# Fitting a helical minibinder to a MarR-type protein

The site posed a problem of mixed chemistry: leucines and phenylalanines lay among arginines and other polar groups on the target's helices. A binder had to cover that greasy surface while accommodating neighbors that are costly to strip of water.

The target was an HTH marR-type domain-containing protein from Pseudomonadota: MKAADAELKDEDYAALAEFRFALRQFQAFSDDRATQMGLTPQQHQALLTLRAAPPEDATVGFVAKRLLLKPHSATGLVDRLEKLGMVTRYSTEADRRRAQLQLTPRALELLANLSAAHRDEIQRLRPLLDQLFTRFS

The starting design was a 71-residue minibinder with two helices facing the target: MSKRERRERRRRKRLRKVIKLMREELEEAEKRLDEAEKNGESTSEVYIELYEFFDWFDEILAELQEEEEEQ

Co-folded model of the target and the binder:
Amino acid sequence: MKAADAELKDEDYAALAEFRFALRQFQAFSDDRATQMGLTPQQHQALLTLRAAPPEDATVGFVAKRLLLKPHSATGLVDRLEKLGMVTRYSTEADRRRAQLQLTPRALELLANLSAAHRDEIQRLRPLLDQLFTRFS
Amino acid sequence: MSKRERRERRRRKRLRKVIKLMREELEEAEKRLDEAEKNGESTSEVYIELYEFFDWFDEILAELQEEEEEQ
């Protein structure tokens, strides 16, 4: 390998900057959509976690574990979601020691809208990433 | 090789590895999204992973770019 092949050129830096800008655009798009619906990115992530969980596993502890949050932080996050009408708490006779969480119909509709929008953004990013891969191969 | 040239060579190698991982992860996520949609299944797990993945990518790219060489 030649020394010139190891050196980063102006075009390499420009390609990296362009891709990082596209990632920031994805973040801004996601944050803006979630904010328009009254959610932070972390709240959105919590709803996705609960959407995927079996009902018996849908607890504050599960959210803490999946999002790598301390228990207090996860409790506050869920409290906020409940206040926003996205989650309800309930206890079953089977497990009174842990409140279980249920997504509301409003939360399910919100997630469907956000999922579709994220899919389009992922497809936009793919050719930019392929260009980077080719450039740095 | 100068110290500067050695640093650039190392940075390019790390970028290549990270970009390869990013591409592989995105391809896998796209396959899982397609399968979930085709089967009428939830896409939530894939989006959780992608959200974490994009945060990780941005942090890695920022770390590898020249601005952080202020170290």

Every structure and every verdict on binding here came from computation, not experiment. Each mutant was compared with the parent, meaning the best design up to that point. Replacements were always in the binder, and the partners they touched belonged to the target.

## 1. Binder position 23

Arg23 to Met was predicted to leave binding about the same. Methionine kept this first-helix position against the target's Leu129 and Phe133 but gave up a salt bridge to Asp130, suggesting that the charge pair was dispensable. The parent was retained.

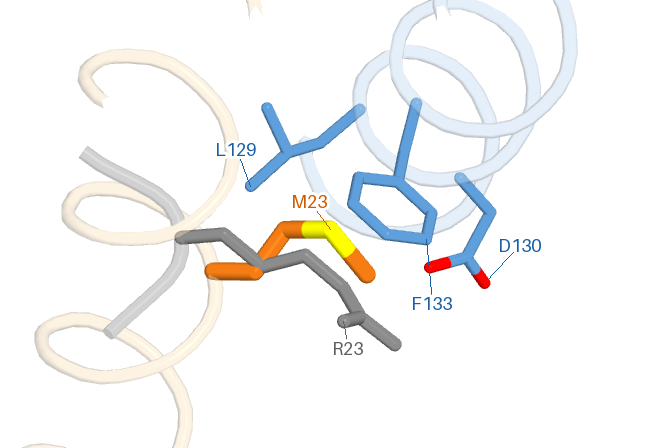
Arg23 to Met beside the target's Leu129, Asp130 and Phe133, with the old side chain gray, the new one orange and target residues blue. Here and below, any dashes link polar atoms that lie close in one sampled model; the text counts only contacts that most of the models share.

## 2. Binder position 61

Leu61 to Ile was predicted to stabilize the complex. Leucine, on the second helix, had rested against the target's Arg20; isoleucine kept that contact and also reached Leu16. Branching closer to the backbone may have suited this hydrophobic patch. The mutant became the parent.

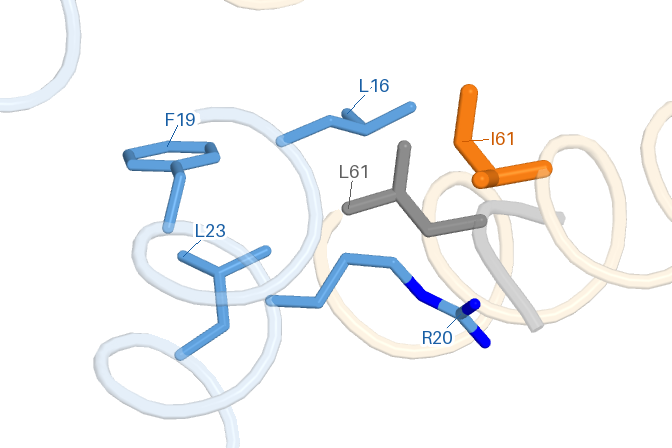
Leu61 to Ile, with the target's Leu16, Phe19, Arg20 and Leu23.

## 3. Binder position 62

No appreciable change in binding was expected from Ala62 to Gly. Both residues only grazed the target's Arg20, so the methyl group apparently contributed little. Ala62 stayed.

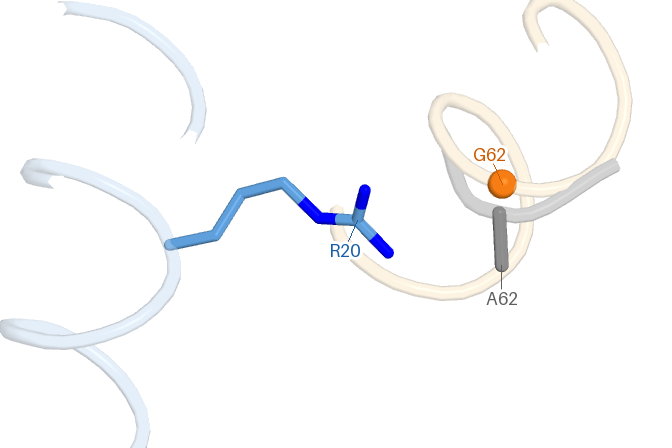
Ala62 to Gly near the target's Arg20.

## 4. Binder position 45

Glu45 to Thr was expected neither to help nor to hurt. Glutamate had merely brushed the target's Ala52, and threonine found no lasting partner, as might be expected at the margin of an interface. The replacement was not kept.

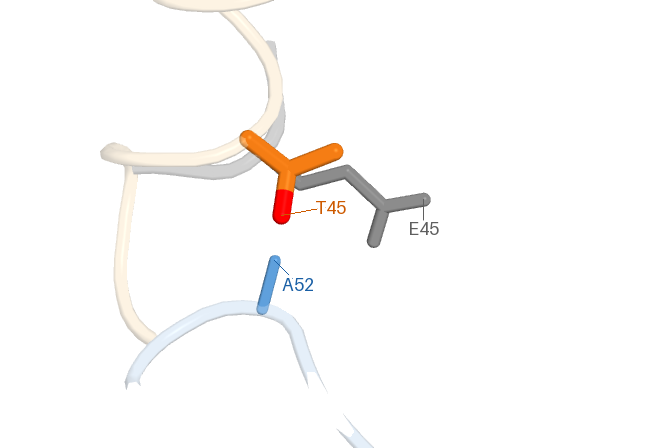
Glu45 to Thr near the target's Ala52.

## 5. Binder position 65

With Gln65 to Tyr, predicted binding was essentially unchanged. A hydrogen bond to the target's Arg20 gave way to packing against Tyr13, perhaps an even trade between polar and aromatic contact. The parent stood.

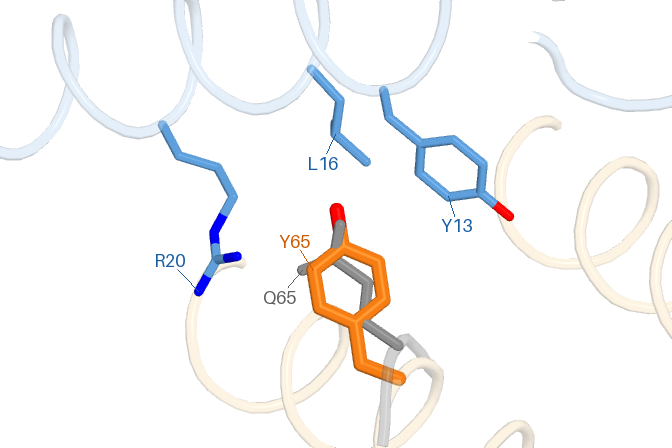
Gln65 to Tyr, with the target's Tyr13, Leu16 and Arg20.

## 6. Binder positions 19, 44 and 61

Together, Ile19 to Met, Ser44 to Asp and Ile61 to Val were predicted to diminish binding. Met19 still met the target's Leu132 and Phe136 but lost Phe133, while Val61 kept isoleucine's partners. Asp44 added a salt bridge to the target's Arg51 and a hydrogen bond to Ser115. Poorer hydrophobic packing may have outweighed those gains, though no single replacement could be blamed. All were dropped.

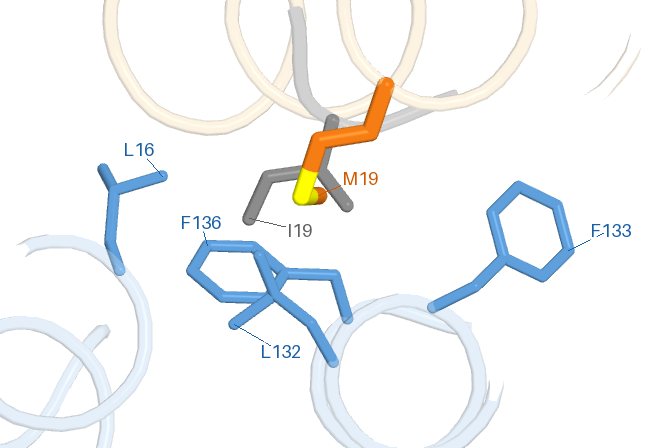
Ile19 to Met, with the target's Leu16, Leu132, Phe133 and Phe136.

## 7. Binder positions 9, 12 and 54

The mutant combining Arg9 to Leu, Arg12 to Ile and Phe54 to Gln was predicted to destabilize the complex greatly. At the target's N-terminal end, nonpolar contacts replaced Arg9's salt bridge to Asp5 and Arg12's hydrogen bond to the Ala6 backbone. Phe54 had lain against the target's Leu23, Phe26 and Leu125, of which glutamine kept only Leu23. An amide was plausibly a poor filler for that greasy patch, but the lost arginines could also have mattered. The parent was kept.

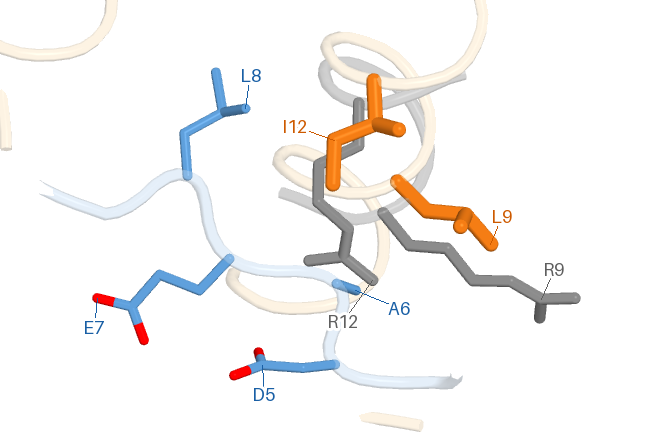
Arg12 to Ile and Arg9 to Leu beside the target's Asp5, Ala6, Glu7 and Leu8, with the old binder laid onto the new pose.

## 8. Binder positions 26, 48 and 68

Leu26 to Arg, Ile48 to Leu and Glu68 to Tyr were jointly expected to hurt badly. The mutant could not be placed reliably on the target, so its contacts were unknown. In the parent, Leu26 had packed against the target's Arg126 and Leu129, Ile48 had met the target's Leu48, and Glu68 had skimmed Tyr13. Putting a positive charge beside Arg126 was one possible cause. None was carried forward.

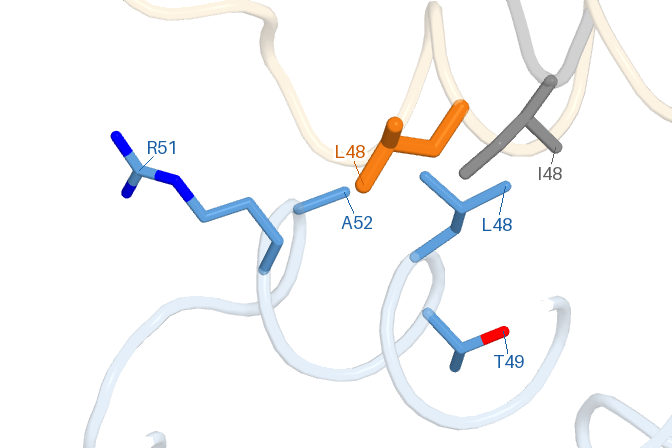
Ile48 to Leu, with the mutant laid onto the parent's pose beside the target's Leu48, Thr49, Arg51 and Ala52.

## 9. Binder positions 23, 42 and 44

A boost in binding was predicted for Arg23 to His, Ser42 to Lys and Ser44 to Ala. His23 preserved the packing on the target's Leu129 and Phe133 and hydrogen-bonded to Asp130 in place of the salt bridge. In the binder's loop, Ser42 had hardly reached the target's Arg51, whereas lysine lay against it and bonded to its backbone despite their like charges. Ala44 touched the target's Leu48 and Ala52 as well as serine's partner, Arg51. A snugger fit around the loop may have helped, but the credit could not be divided. All three entered the new parent.

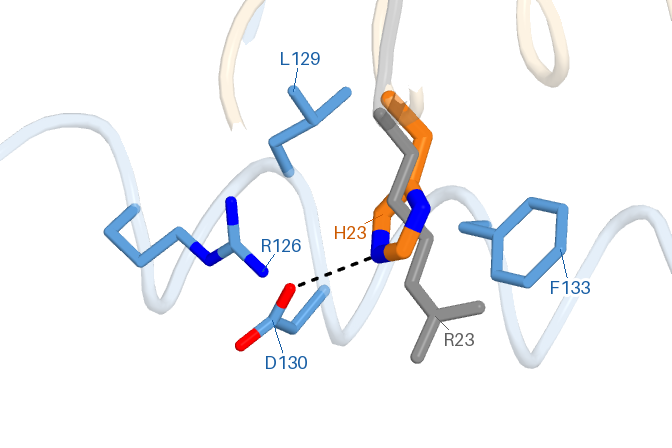
Arg23 to His, with the target's Arg126, Leu129, Asp130 and Phe133.

## 10. Binder position 55

Asp55 to Gly was predicted to destabilize the complex. Aspartate's hydrogen bond to the target's Gln27 disappeared, and glycine may also have loosened the second helix. Asp55 was retained.

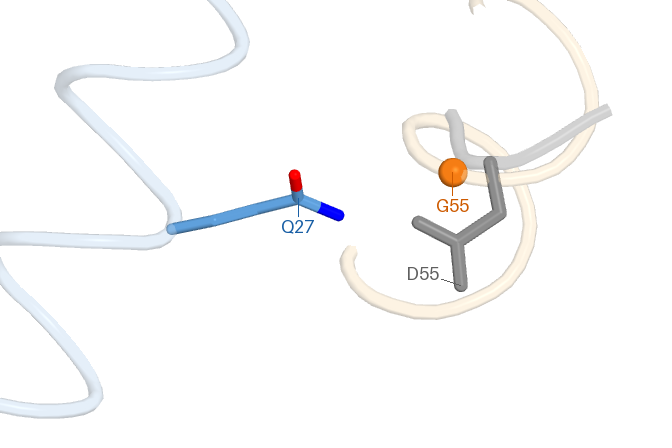
Asp55 to Gly beside the target's Gln27.

## 11. Binder positions 22, 42 and 68

Met22 to Phe, Lys42 to Asp and Glu68 to Ala were together expected to hurt. Phe22 added the target's Leu23 to methionine's partners, Phe19 and Leu129, and Ala68 settled against Tyr13. Asp42 formed a salt bridge with the target's Arg51 but lost lysine's packing and backbone bond. Complementary charge did not rescue the combination, and the parent remained.

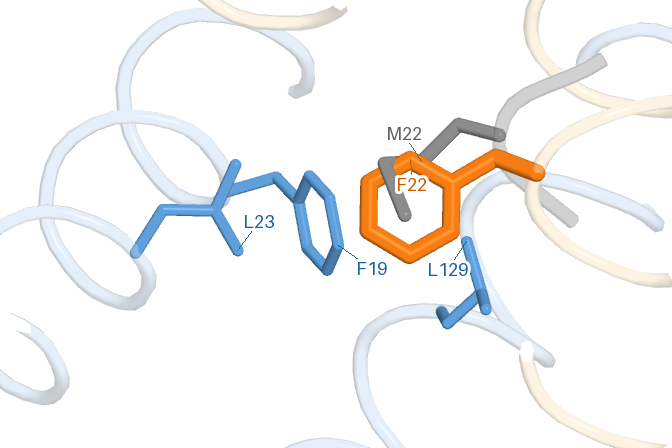
Met22 to Phe, with the target's Phe19, Leu23 and Leu129.

## 12. Binder positions 26, 44 and 54

Combining Leu26 to Ile, Ala44 to Tyr and Phe54 to His was predicted to diminish binding sharply. The binder shifted on the target. Ile26 gained the target's Leu125, but Tyr44 made only glancing contacts where alanine had fitted closely. His54 left the target's Phe26 and Leu125 for Arg24 and a hydrogen bond to Gln27, keeping Leu23. As in mutant 7, a polar residue at 54 accompanied a large loss, although tyrosine's bulk was another suspect. The mutant was discarded.

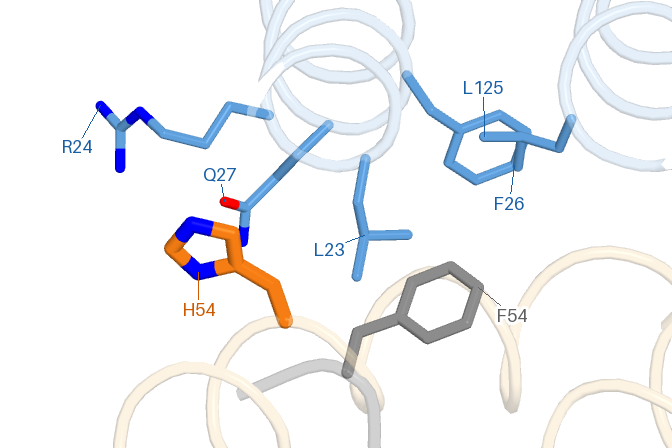
Phe54 to His, with the target's Leu23, Arg24, Phe26, Gln27 and Leu125.

## 13. Binder positions 15, 57 and 68

Leu15 to Met, Phe57 to Met and Glu68 to Pro were predicted, as a set, to destabilize the complex. Met15 engaged the target's Leu16 and Phe136 more closely than leucine had. However, Met57 lost the ring's packing on the target's Phe19 and Leu23, and Pro68 lost a faint contact with Tyr13. Either the missing ring or proline's disruption of the helix could have been responsible. None was adopted.

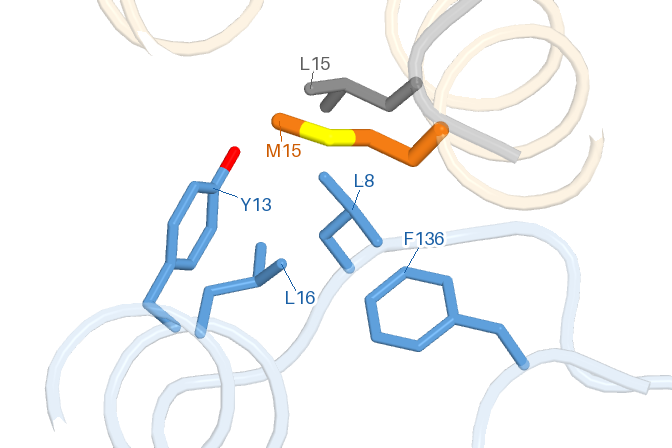
Leu15 to Met, with the target's Leu8, Tyr13, Leu16 and Phe136.

## 14. Binder position 51

Tyr51 to Phe was predicted to boost binding. The ring stayed against the target's Phe26, Leu48 and His118, while hydrogen bonds to Ser30 and His118 vanished with the hydroxyl. Those bonds may not have repaid the cost of burying a polar group. This mutant took over as the parent.

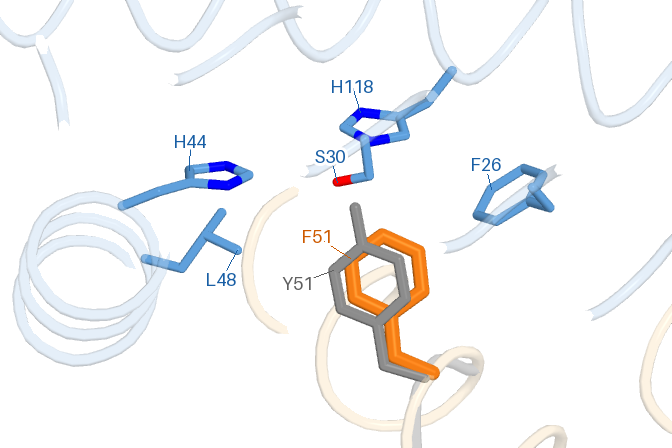
Tyr51 to Phe, with the target's Phe26, Ser30, His44, Leu48 and His118.

## 15. Binder position 12

Arg12 to Tyr was expected to hurt. Tyrosine packed against the target's Asp5, Ala6, Leu8 and Phe136 but lost arginine's hydrogen bond to the Ala6 backbone. The binder's Arg16 also lost backbone bonds nearby, suggesting that this stretch favored hydrogen-bond donors like arginine over hydrophobic cover. Arg12 stayed.

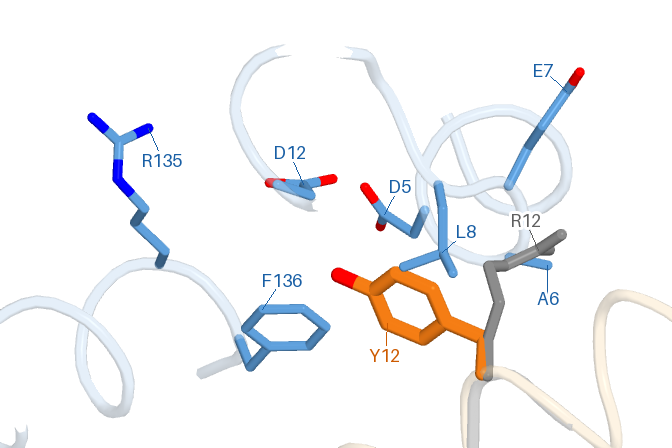
Arg12 to Tyr, with target residues including Asp5, Ala6, Glu7, Leu8 and Phe136.

## 16. Binder position 22

On its own, Met22 to Phe was predicted to diminish binding. The ring again added the target's Leu23 to Phe19 and Leu129, so the contacts did not explain the loss. Flexible methionine perhaps fitted with less strain, which could also have contributed to the outcome of mutant 11. The parent was unchanged.

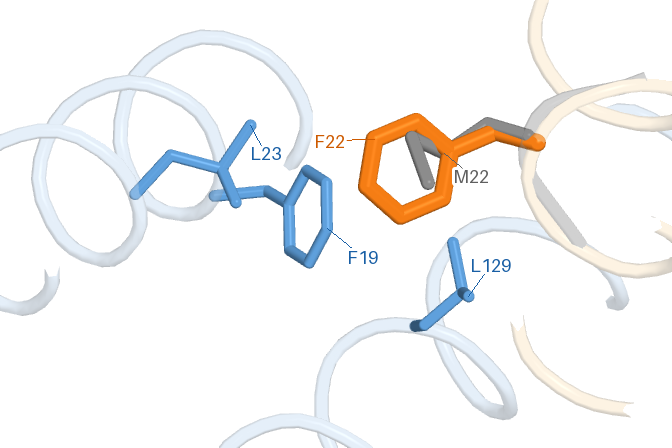
Met22 to Phe among the target's Phe19, Leu23 and Leu129.

## 17. Binder position 47

A less stable complex was predicted for Tyr47 to Leu. Leucine still touched the target's Ser115 and His118 but could not reproduce tyrosine's hydrogen bonds to the side chain and backbone of Ser115. The binder's Asp34 and Glu37 also lost their salt bridges to the target's Arg119. Tyrosine was kept.

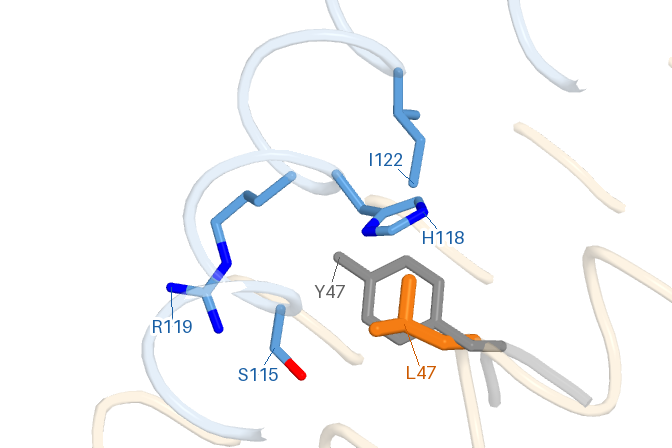
Tyr47 to Leu, with the target's Ser115, His118, Arg119 and Ile122.

## 18. Binder position 47

Tyr47 to Met was likewise expected to hurt. Methionine lay against the target's His118 and Ile122, abandoning Ser115. Both replacements at 47 thus suggested that the ring and its bonded hydroxyl anchored this region, and Tyr47 remained.

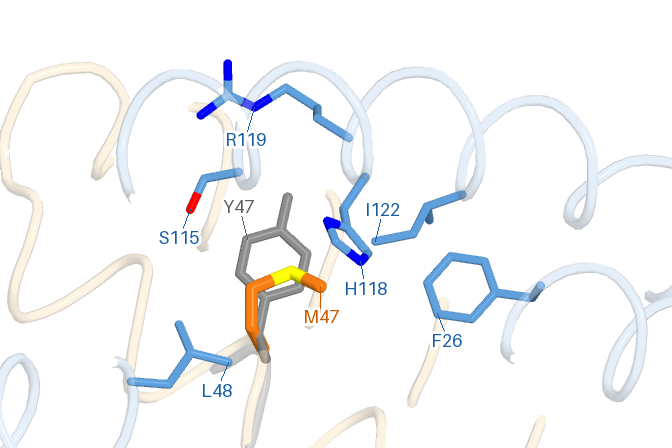
Tyr47 to Met, with the target's Phe26, Leu48, Ser115, His118, Arg119 and Ile122.

## 19. Binder position 51

Phe51 to Trp was predicted to destabilize the complex severely. The larger ring kept the target's Phe26 but exchanged Leu48 and His118 for the polar Gln27 and Ser30. It was probably too big for the space that had held phenylalanine and tyrosine. Phe51 was retained.

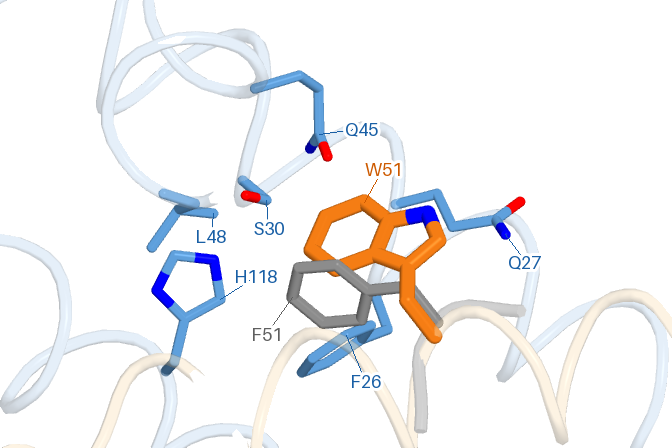
Phe51 to Trp, with the target's Phe26, Gln27, Ser30, Gln45, Leu48 and His118.

## What the target favored

The best design was mutant 14, carrying Arg23 to His, Ser42 to Lys, Ser44 to Ala, Tyr51 to Phe and Leu61 to Ile. It was predicted to bind far better than the start, with a confidently modelled interface.

Its sequence was: MSKRERRERRRRKRLRKVIKLMHEELEEAEKRLDEAEKNGEKTAEVYIELFEFFDWFDEIIAELQEEEEEQ

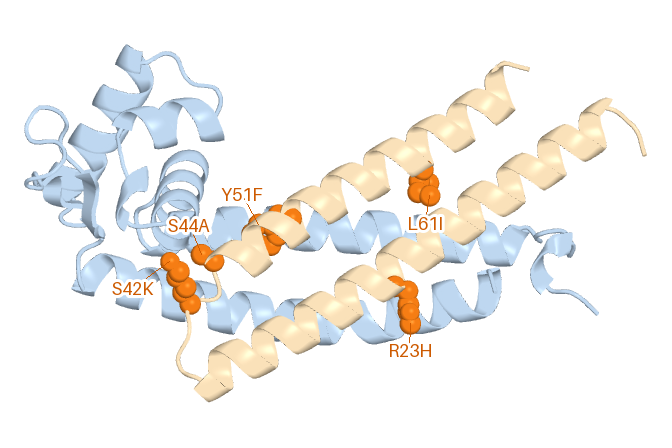
The final complex, with the target pale blue, the binder pale orange and side chains that differ from the start as orange spheres.

The predictions favored a hydrophobic center of well-matched shapes. Single replacements supported the binder's Phe51 against the target's Phe26, Leu48 and His118, Ile61 against Leu16, and flexible Met22 against Phe19 and Leu129. The binder's Ile19, Leu26, Phe54 and Phe57 completed this surface, though the case for them rested on combined replacements, as did that for His23, Lys42 and the small Ala44.

Around that center, the predictions favored specific polar partners: the binder's Arg12 for the target's Ala6 backbone, Tyr47 for Ser115 and Asp55 for Gln27. Acidic binder residues at 30, 34, 37 and 58 faced target arginines but were never varied, while 45, 62 and 65 tolerated the changes tried. The predictions argued against tryptophan or a hydroxyl at binder position 51, phenylalanine at 22, tyrosine at 12, glycine at 55, aliphatic side chains at 47 and, less certainly, polar ones at 54.